# Fitting a minibinder to a helical surface of YgiN

The site on the bacterial quinol monooxygenase YgiN posed a problem of mixed chemistry. Its helices displayed leucines and aromatic rings among lysines, threonines and other polar residues, so a partner had to cover nonpolar surface while accommodating charges and hydrogen-bonding groups. All structures and outcomes here were predicted, and none came from measurement.

Target sequence: MKNSLLFLLSLLCFGTLAAQKNSMLIRVSEIEIDSSALDAYKRILQEEAAASVRLEPGVISIYPMYQKDRPTQVRILEIYADRAAYEAHLKTPHFLKYKTTTQKMVKALRLLDMEAIDAETMPAIFRKLKAQ

Starting minibinder, 76 residues: MSEEDRRAVERHFRLFWRLVRRLRAGEGDPEEIQEAIDRAINEVYKRLGDRGIEVLPRLLEADSEEAAERIIAEAR

Predicted starting complex, target first:
Amino acid sequence: MKNSLLFLLSLLCFGTLAAQKNSMLIRVSEIEIDSSALDAYKRILQEEAAASVRLEPGVISIYPMYQKDRPTQVRILEIYADRAAYEAHLKTPHFLKYKTTTQKMVKALRLLDMEAIDAETMPAIFRKLKAQ
Amino acid sequence: MSEEDRRAVERHFRLFWRLVRRLRAGEGDPEEIQEAIDRAINEVYKRLGDRGIEVLPRLLEADSEEAAERIIAEAR
């Protein structure tokens, strides 16, 4: 089973379940980028991540990173308020533009579904970051 | 580019546009549609390279079949 596909489908059972409060969808994306495309990819990913956080209240985090000693190994911490927020994100012009312009640059992609160990402390952690 | 390749590219541009419309309308499984979109992008890239990739973002903004066909015609 591809975790993201079946997980998404199983969470769309609307009429028989109580609203799933605090059902944050947390994912780490592991992405290998073609070395010749890395600079362009990073710029495009930065633009997509910024647009997503700014324009989509349900996108709590798209936080892109790369390994310091292997910069073609990109990691993204993705946090969505719930599955509906994730599905809305997939439809946005900025996500689809990212997908169409960067797909040729991606050599490998893994999507790791995650659970928070301590969801109660996470808001306080992010509040320590100050706008500059 | 051969005439066969040109017709194939145009078919994939249309498919891409229709898949995006289905995705935005909530019709079907969004992750399956994303995989089909990925395949359509690859087919365009194979035949037109970067020129094809530059056309696809414009198709995302086409709100009608007529607008999409105009963009496809400009890509010839």

Three binder helices faced the site. Each step made one substitution in the parent sequence, meaning the best design up to that point.

## Step 1: L23Q

L23Q, in helix 1, was predicted to bind worse. The leucine had rested against target K91 and L96, whereas the glutamine variant could not be placed reliably. A polar amide was probably a poor match for those hydrocarbon surfaces, and L23 stayed.

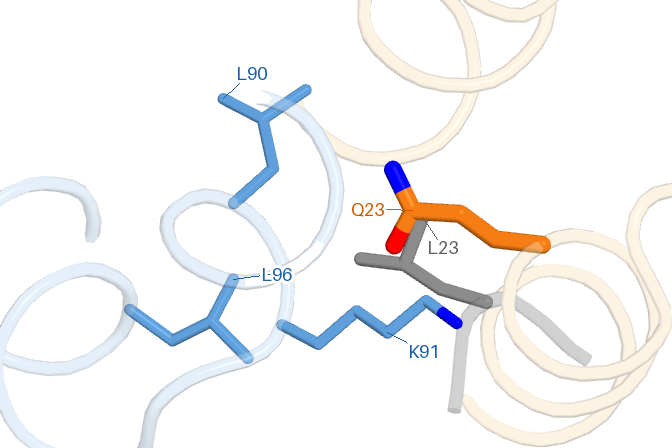
L23Q overlaid on the parent pose, with the old side chain gray, the new one orange and target L90, K91 and L96 blue. Only one of the repeated predictions is pictured each time, with dashes for its possible hydrogen bonds; only those that persist from model to model count as bonds in the text.

## Step 2: Q34M

Q34M, in helix 2, was expected to give a stronger binder. Glutamine had hydrogen-bonded to the backbone of target L90, while methionine packed against L90 and F95. This flexible, nonpolar fit apparently outweighed the loss of both that bond and a backbone hydrogen bond from binder D38 to target Q103. The variant became the parent sequence.

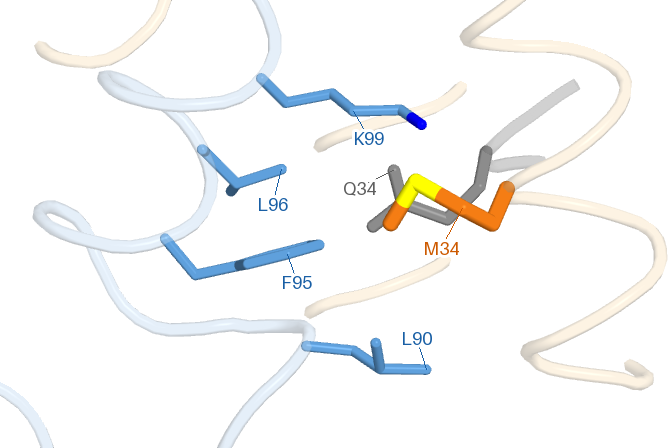
Q34M beside target L90, F95, L96 and K99.

## Step 3: R24F

In helix 1, R24F was predicted to be very damaging. Arginine had donated a hydrogen bond to the backbone of target K91, and with phenylalanine no dependable binding arrangement emerged. A rigid ring may have been ill suited to replace a long, flexible, charged chain.

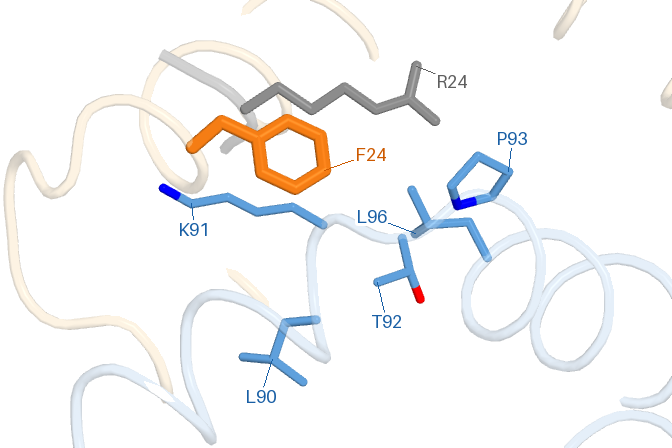
R24F overlaid on the parent pose near target K91, T92 and P93.

## Step 4: E31W

A much weaker binder was expected from E31W in helix 2. Glutamate had formed a salt bridge with target R83 and touched Y86, but the variant's placement was uncertain. Lost charge pairing, the bulk of the indole, or both could have been responsible.

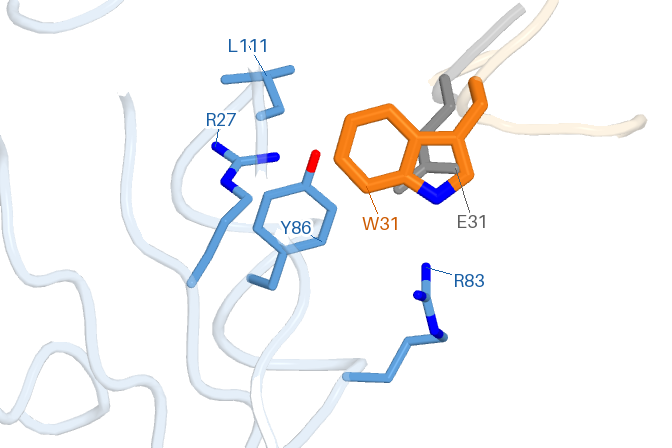
E31W superimposed on the parent pose beside target R27, R83, Y86 and L111.

## Step 5: R24Q

R24Q was predicted to bind far worse. The parent's hydrogen bond to the target K91 backbone gave way to a poorly defined complex. Glutamine can also donate hydrogen bonds, which suggested that arginine's reach or charge mattered beyond simple polarity.

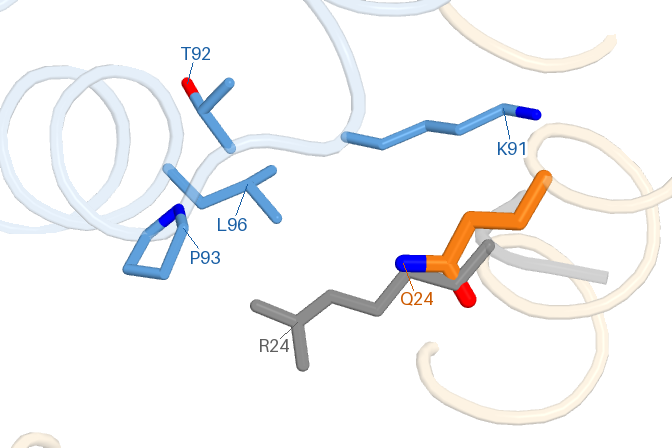
R24Q laid onto the parent pose near target K91, T92 and P93.

## Step 6: D38G

D38G, in helix 2, was predicted to be tolerated, with essentially no change. The salt bridge to target K99 disappeared, and glycine only grazed K99 and Q103. Binder R24 also lost its hydrogen bond to target K91, so neither interaction seemed indispensable. With no clear gain, the parent sequence kept D38.

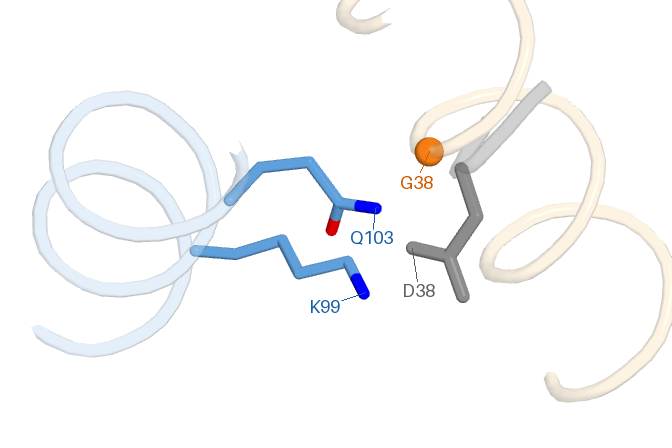
D38G beside target K99 and Q103.

## Step 7: Y45I

The helix 2 substitution Y45I was expected to make a far weaker binder. Tyrosine had lain against target K104, and the isoleucine variant found no convincing position. An aromatic face can support a lysine's long chain in a way that a short, branched group probably could not.

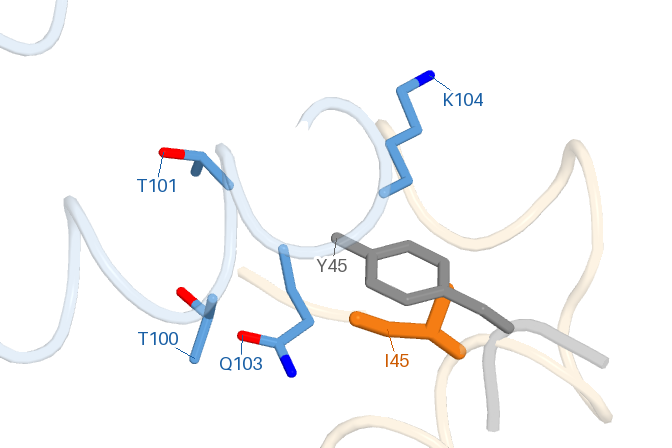
Y45I overlaid on the parent pose near target Q103 and K104.

## Step 8: F16K

F16K, in helix 1, was predicted to be severely damaging. Phenylalanine had packed against target T100, while lysine left the binding geometry unresolved. Putting a charge in a nonpolar environment may have disturbed either the interface or the binder's own helix packing.

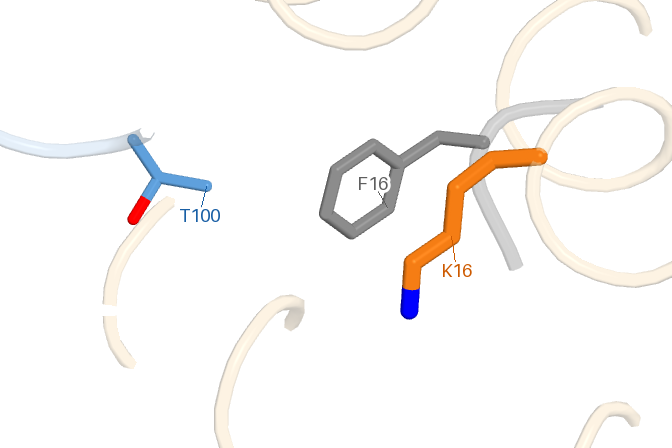
F16K superimposed on the parent pose beside target T100.

## Step 9: L23Y

With L23Y, the design was predicted to bind much worse. Leucine had contacted target K91 in the parent sequence, and no trustworthy contacts could be assigned to tyrosine. Its larger, hydroxyl-bearing ring may not have fitted the space that leucine occupied.

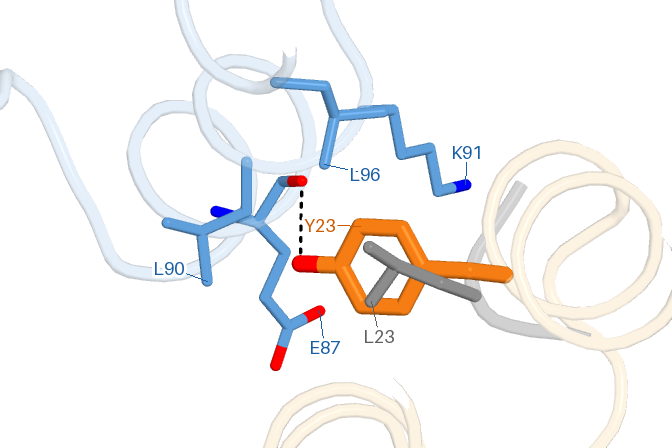
L23Y among target E87, L90, K91 and L96.

## Step 10: I41Q

I41Q, in helix 2, was expected to yield a weaker binder. Isoleucine had packed against target K99, T100 and Q103. Glutamine kept the latter two contacts and hydrogen-bonded to the T100 backbone.

Elsewhere, binder M34 traded target L90 for K99, and binder P57 reached target T101. Binder R24 lost its bond to target K91, and binder E31 lost contact with target Y86. The new hydrogen bond apparently did not repay the cost of burying an amide and shifting the interface, so I41 was retained.

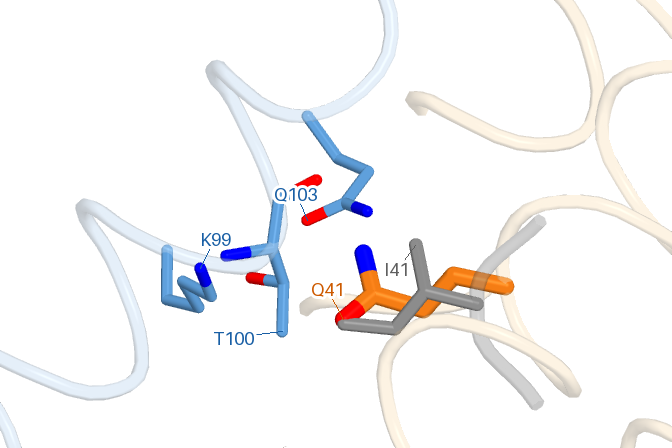
I41Q beside target K99, T100 and Q103.

## Step 11: R24D

The charge reversal R24D was predicted to be highly damaging. Arginine had reached the backbone of target K91, but the aspartate variant had no reliable placement. Three chemically different replacements had now fared badly, pointing to a preference for arginine's combination of length and positive charge.

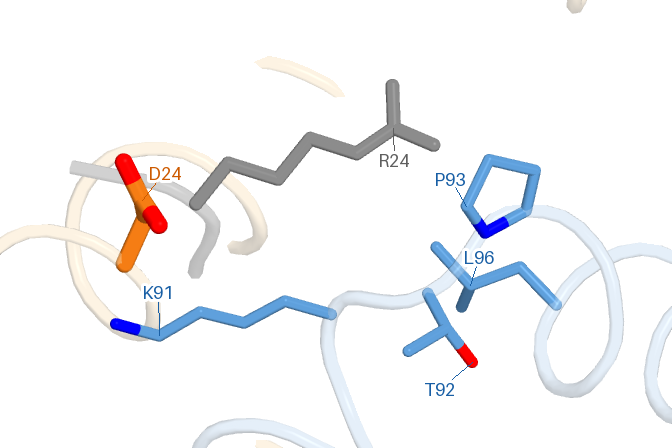
R24D overlaid on the parent pose near target K91, P93 and L96.

## Step 12: L23E

L23E was predicted to bind far worse. In place of leucine's contact with target K91 came an ill-defined complex. Although a nearby lysine might seem to invite an acid, the cost of stripping water from a carboxylate probably exceeded any attraction.

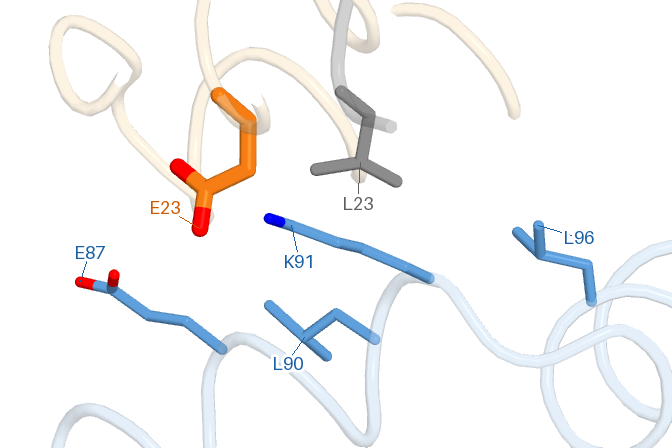
L23E laid onto the parent pose among target E87, L90, K91 and L96.

## Step 13: L56Q

In helix 3, L56Q was expected to produce a much weaker binder. Leucine had sat against target T100, and the variant could not be positioned with confidence. Threonine carries a methyl group as well as a hydroxyl, and this one seemed to favor nonpolar cover here.

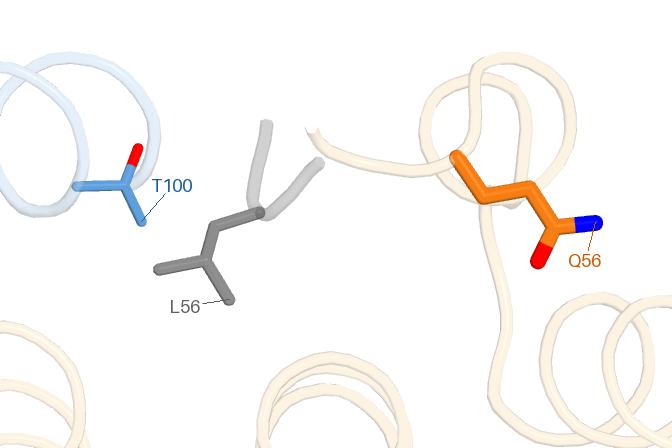
L56Q superimposed on the parent pose beside target T100.

## Step 14: D38L

D38L was predicted to be strongly damaging. Aspartate had paired with target K99, whereas leucine gave no credible binding mode. Because glycine had been tolerated, the missing salt bridge was an insufficient explanation. Nonpolar bulk in a polar setting was the likelier problem.

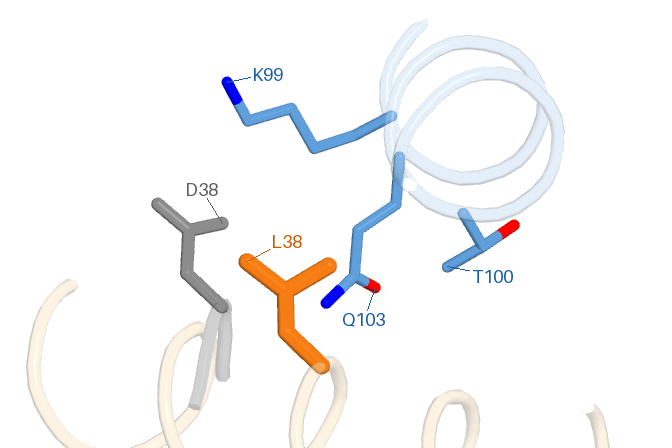
D38L beside target K99, T100 and Q103.

## Step 15: L23F

Much worse binding was predicted for L23F. Leucine had leaned on target K91, but the phenylalanine variant's orientation remained uncertain. Since this ring lacked tyrosine's hydroxyl and still fared badly, the position appeared to select for size and shape as well as nonpolar character.

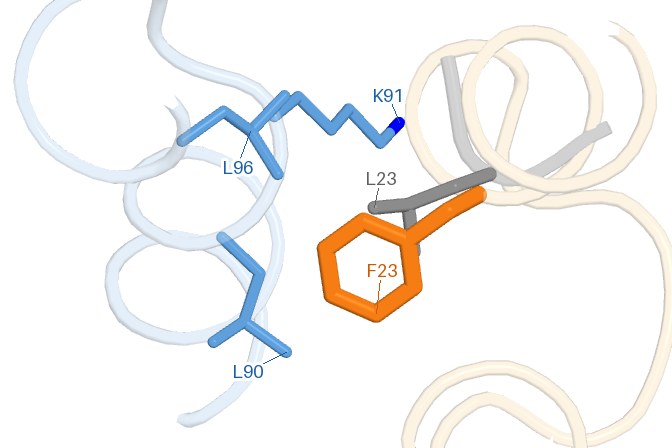
L23F overlaid on the parent pose near target L90, K91 and L96.

## Step 16: D50R

D50R, in helix 3, was predicted to bind worse. Aspartate's salt bridge with target K104 was lost, and arginine found no lasting partner, plausibly because like charges repel. Binder M34 gained contact with target K99 and binder D38 regained its backbone bond to target Q103, while binder E31 left target Y86. The parent sequence still carried only Q34M.

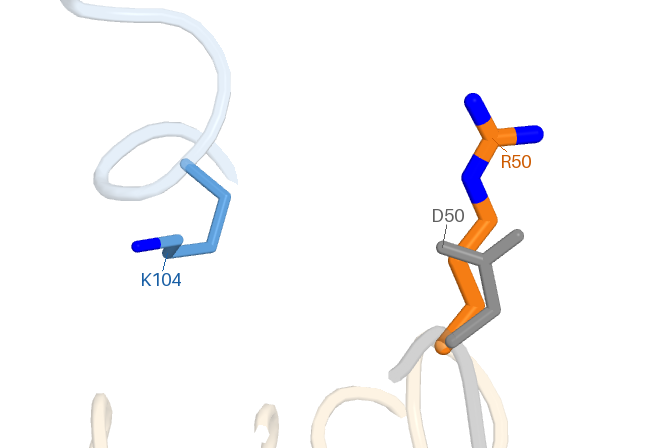
D50R beside target K104.

## Step 17: P57T

P57T, in helix 3, was predicted to be highly advantageous. Proline had packed against target T100, yet threonine only brushed T100 and T101. Binder M34 gained packing with target K99, as did binder I53 with target T100. Binder F16, L23 and E31 lost their respective contacts with target T100, K91 and Y86.

These contacts did not readily explain so large a gain. Replacing proline restores a backbone hydrogen-bond donor, which may have let the helix settle more favorably. P57T joined Q34M in the parent sequence.

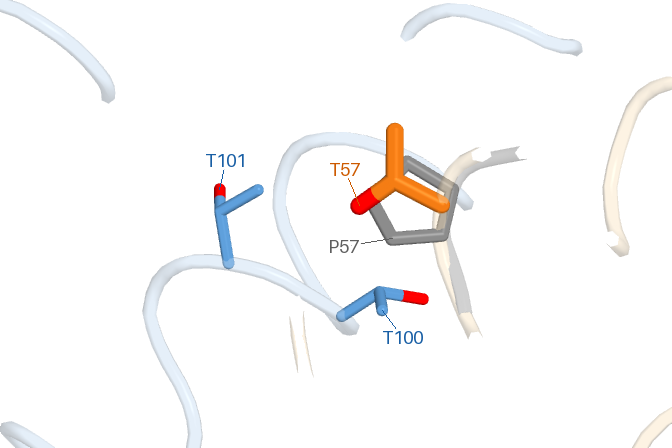
P57T beside target T100 and T101.

## Step 18: L60M

A weaker binder was expected from L60M in helix 3. Both side chains packed against target L96 and K97, so the contacts left the difference unexplained. Methionine's greater flexibility may have made it costlier to hold in place, and L60 stayed.

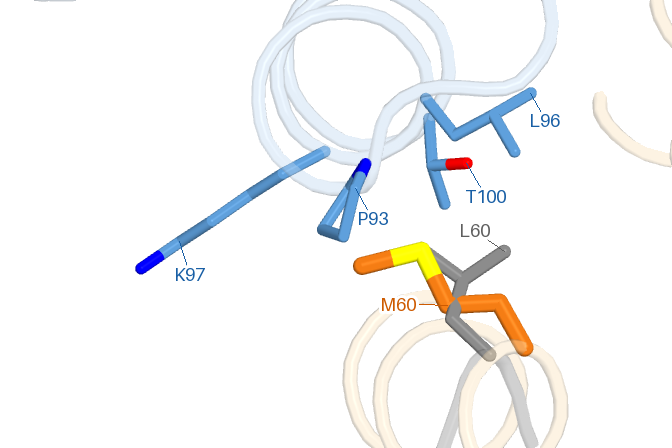
L60M among target P93, L96, K97 and T100.

## Step 19: I53V

I53V, also in helix 3, was predicted to bind about as well as the parent sequence. Isoleucine had packed against target T100 and T101, which the shorter valine scarcely reached. The extra carbon seemed to contribute little, but removing it offered no clear benefit and the substitution was not kept.

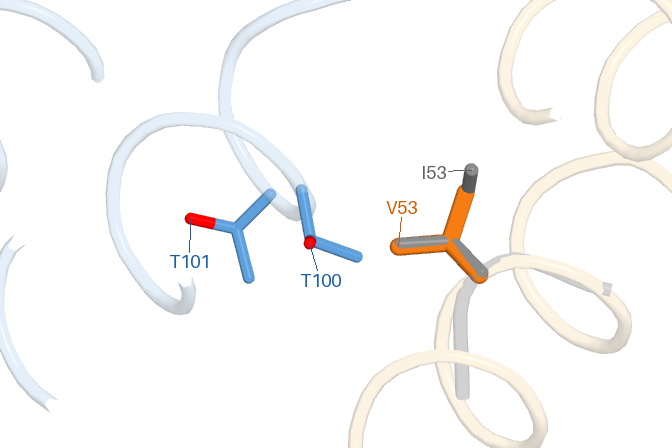
I53V beside target T100 and T101.

## The final design: Q34M/P57T

The best design overall carried Q34M/P57T. It was predicted to bind far better than the starting minibinder, with a confidently modelled interface.

Final sequence: MSEEDRRAVERHFRLFWRLVRRLRAGEGDPEEIMEAIDRAINEVYKRLGDRGIEVLTRLLEADSEEAAERIIAEAR

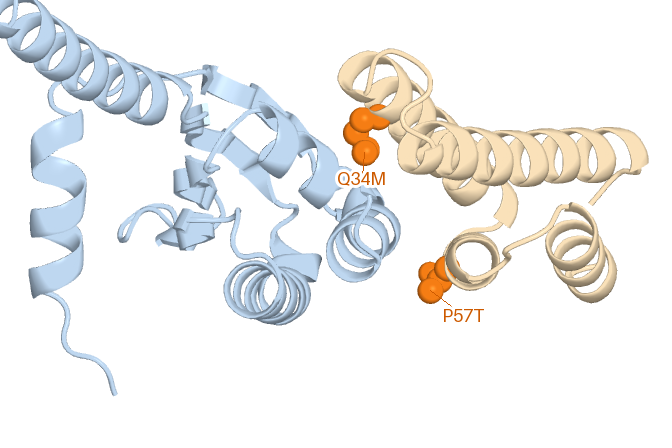
The whole final complex, with the target pale blue, the binder pale orange and the Q34M/P57T side chains as orange spheres.

## What this target wants from a binder

The predictions favored nonpolar side chains of the appropriate shape: binder M34 against target L90, F95 and K99, binder I41 and L56 around target T100, and binder L60 against target L96 and K97. Binder position 23, which finally rested on target L90, preferred leucine to polar or aromatic replacements. Tyrosine was favored at binder position 45, beside target K104, and phenylalanine over lysine at 16, although its direct contact did not persist. At binder position 57, threonine was much preferred to proline despite making little contact.

Among the charged binder residues, the predictions favored R24 at target K91, E31 opposite target R83 and D50 opposite target K104. Binder N42 hydrogen-bonded to target Q103 but was never varied. Positions 38 and 53 of the binder tolerated smaller side chains.

The changes to avoid, by these predictions, were amides or charges at the nonpolar packing positions, rings at 23, 24 or 31, leucine at 38, and reversed charges at 24 or 50. Even seemingly mild exchanges, such as glutamine at 24 or methionine at 60, were expected to weaken binding.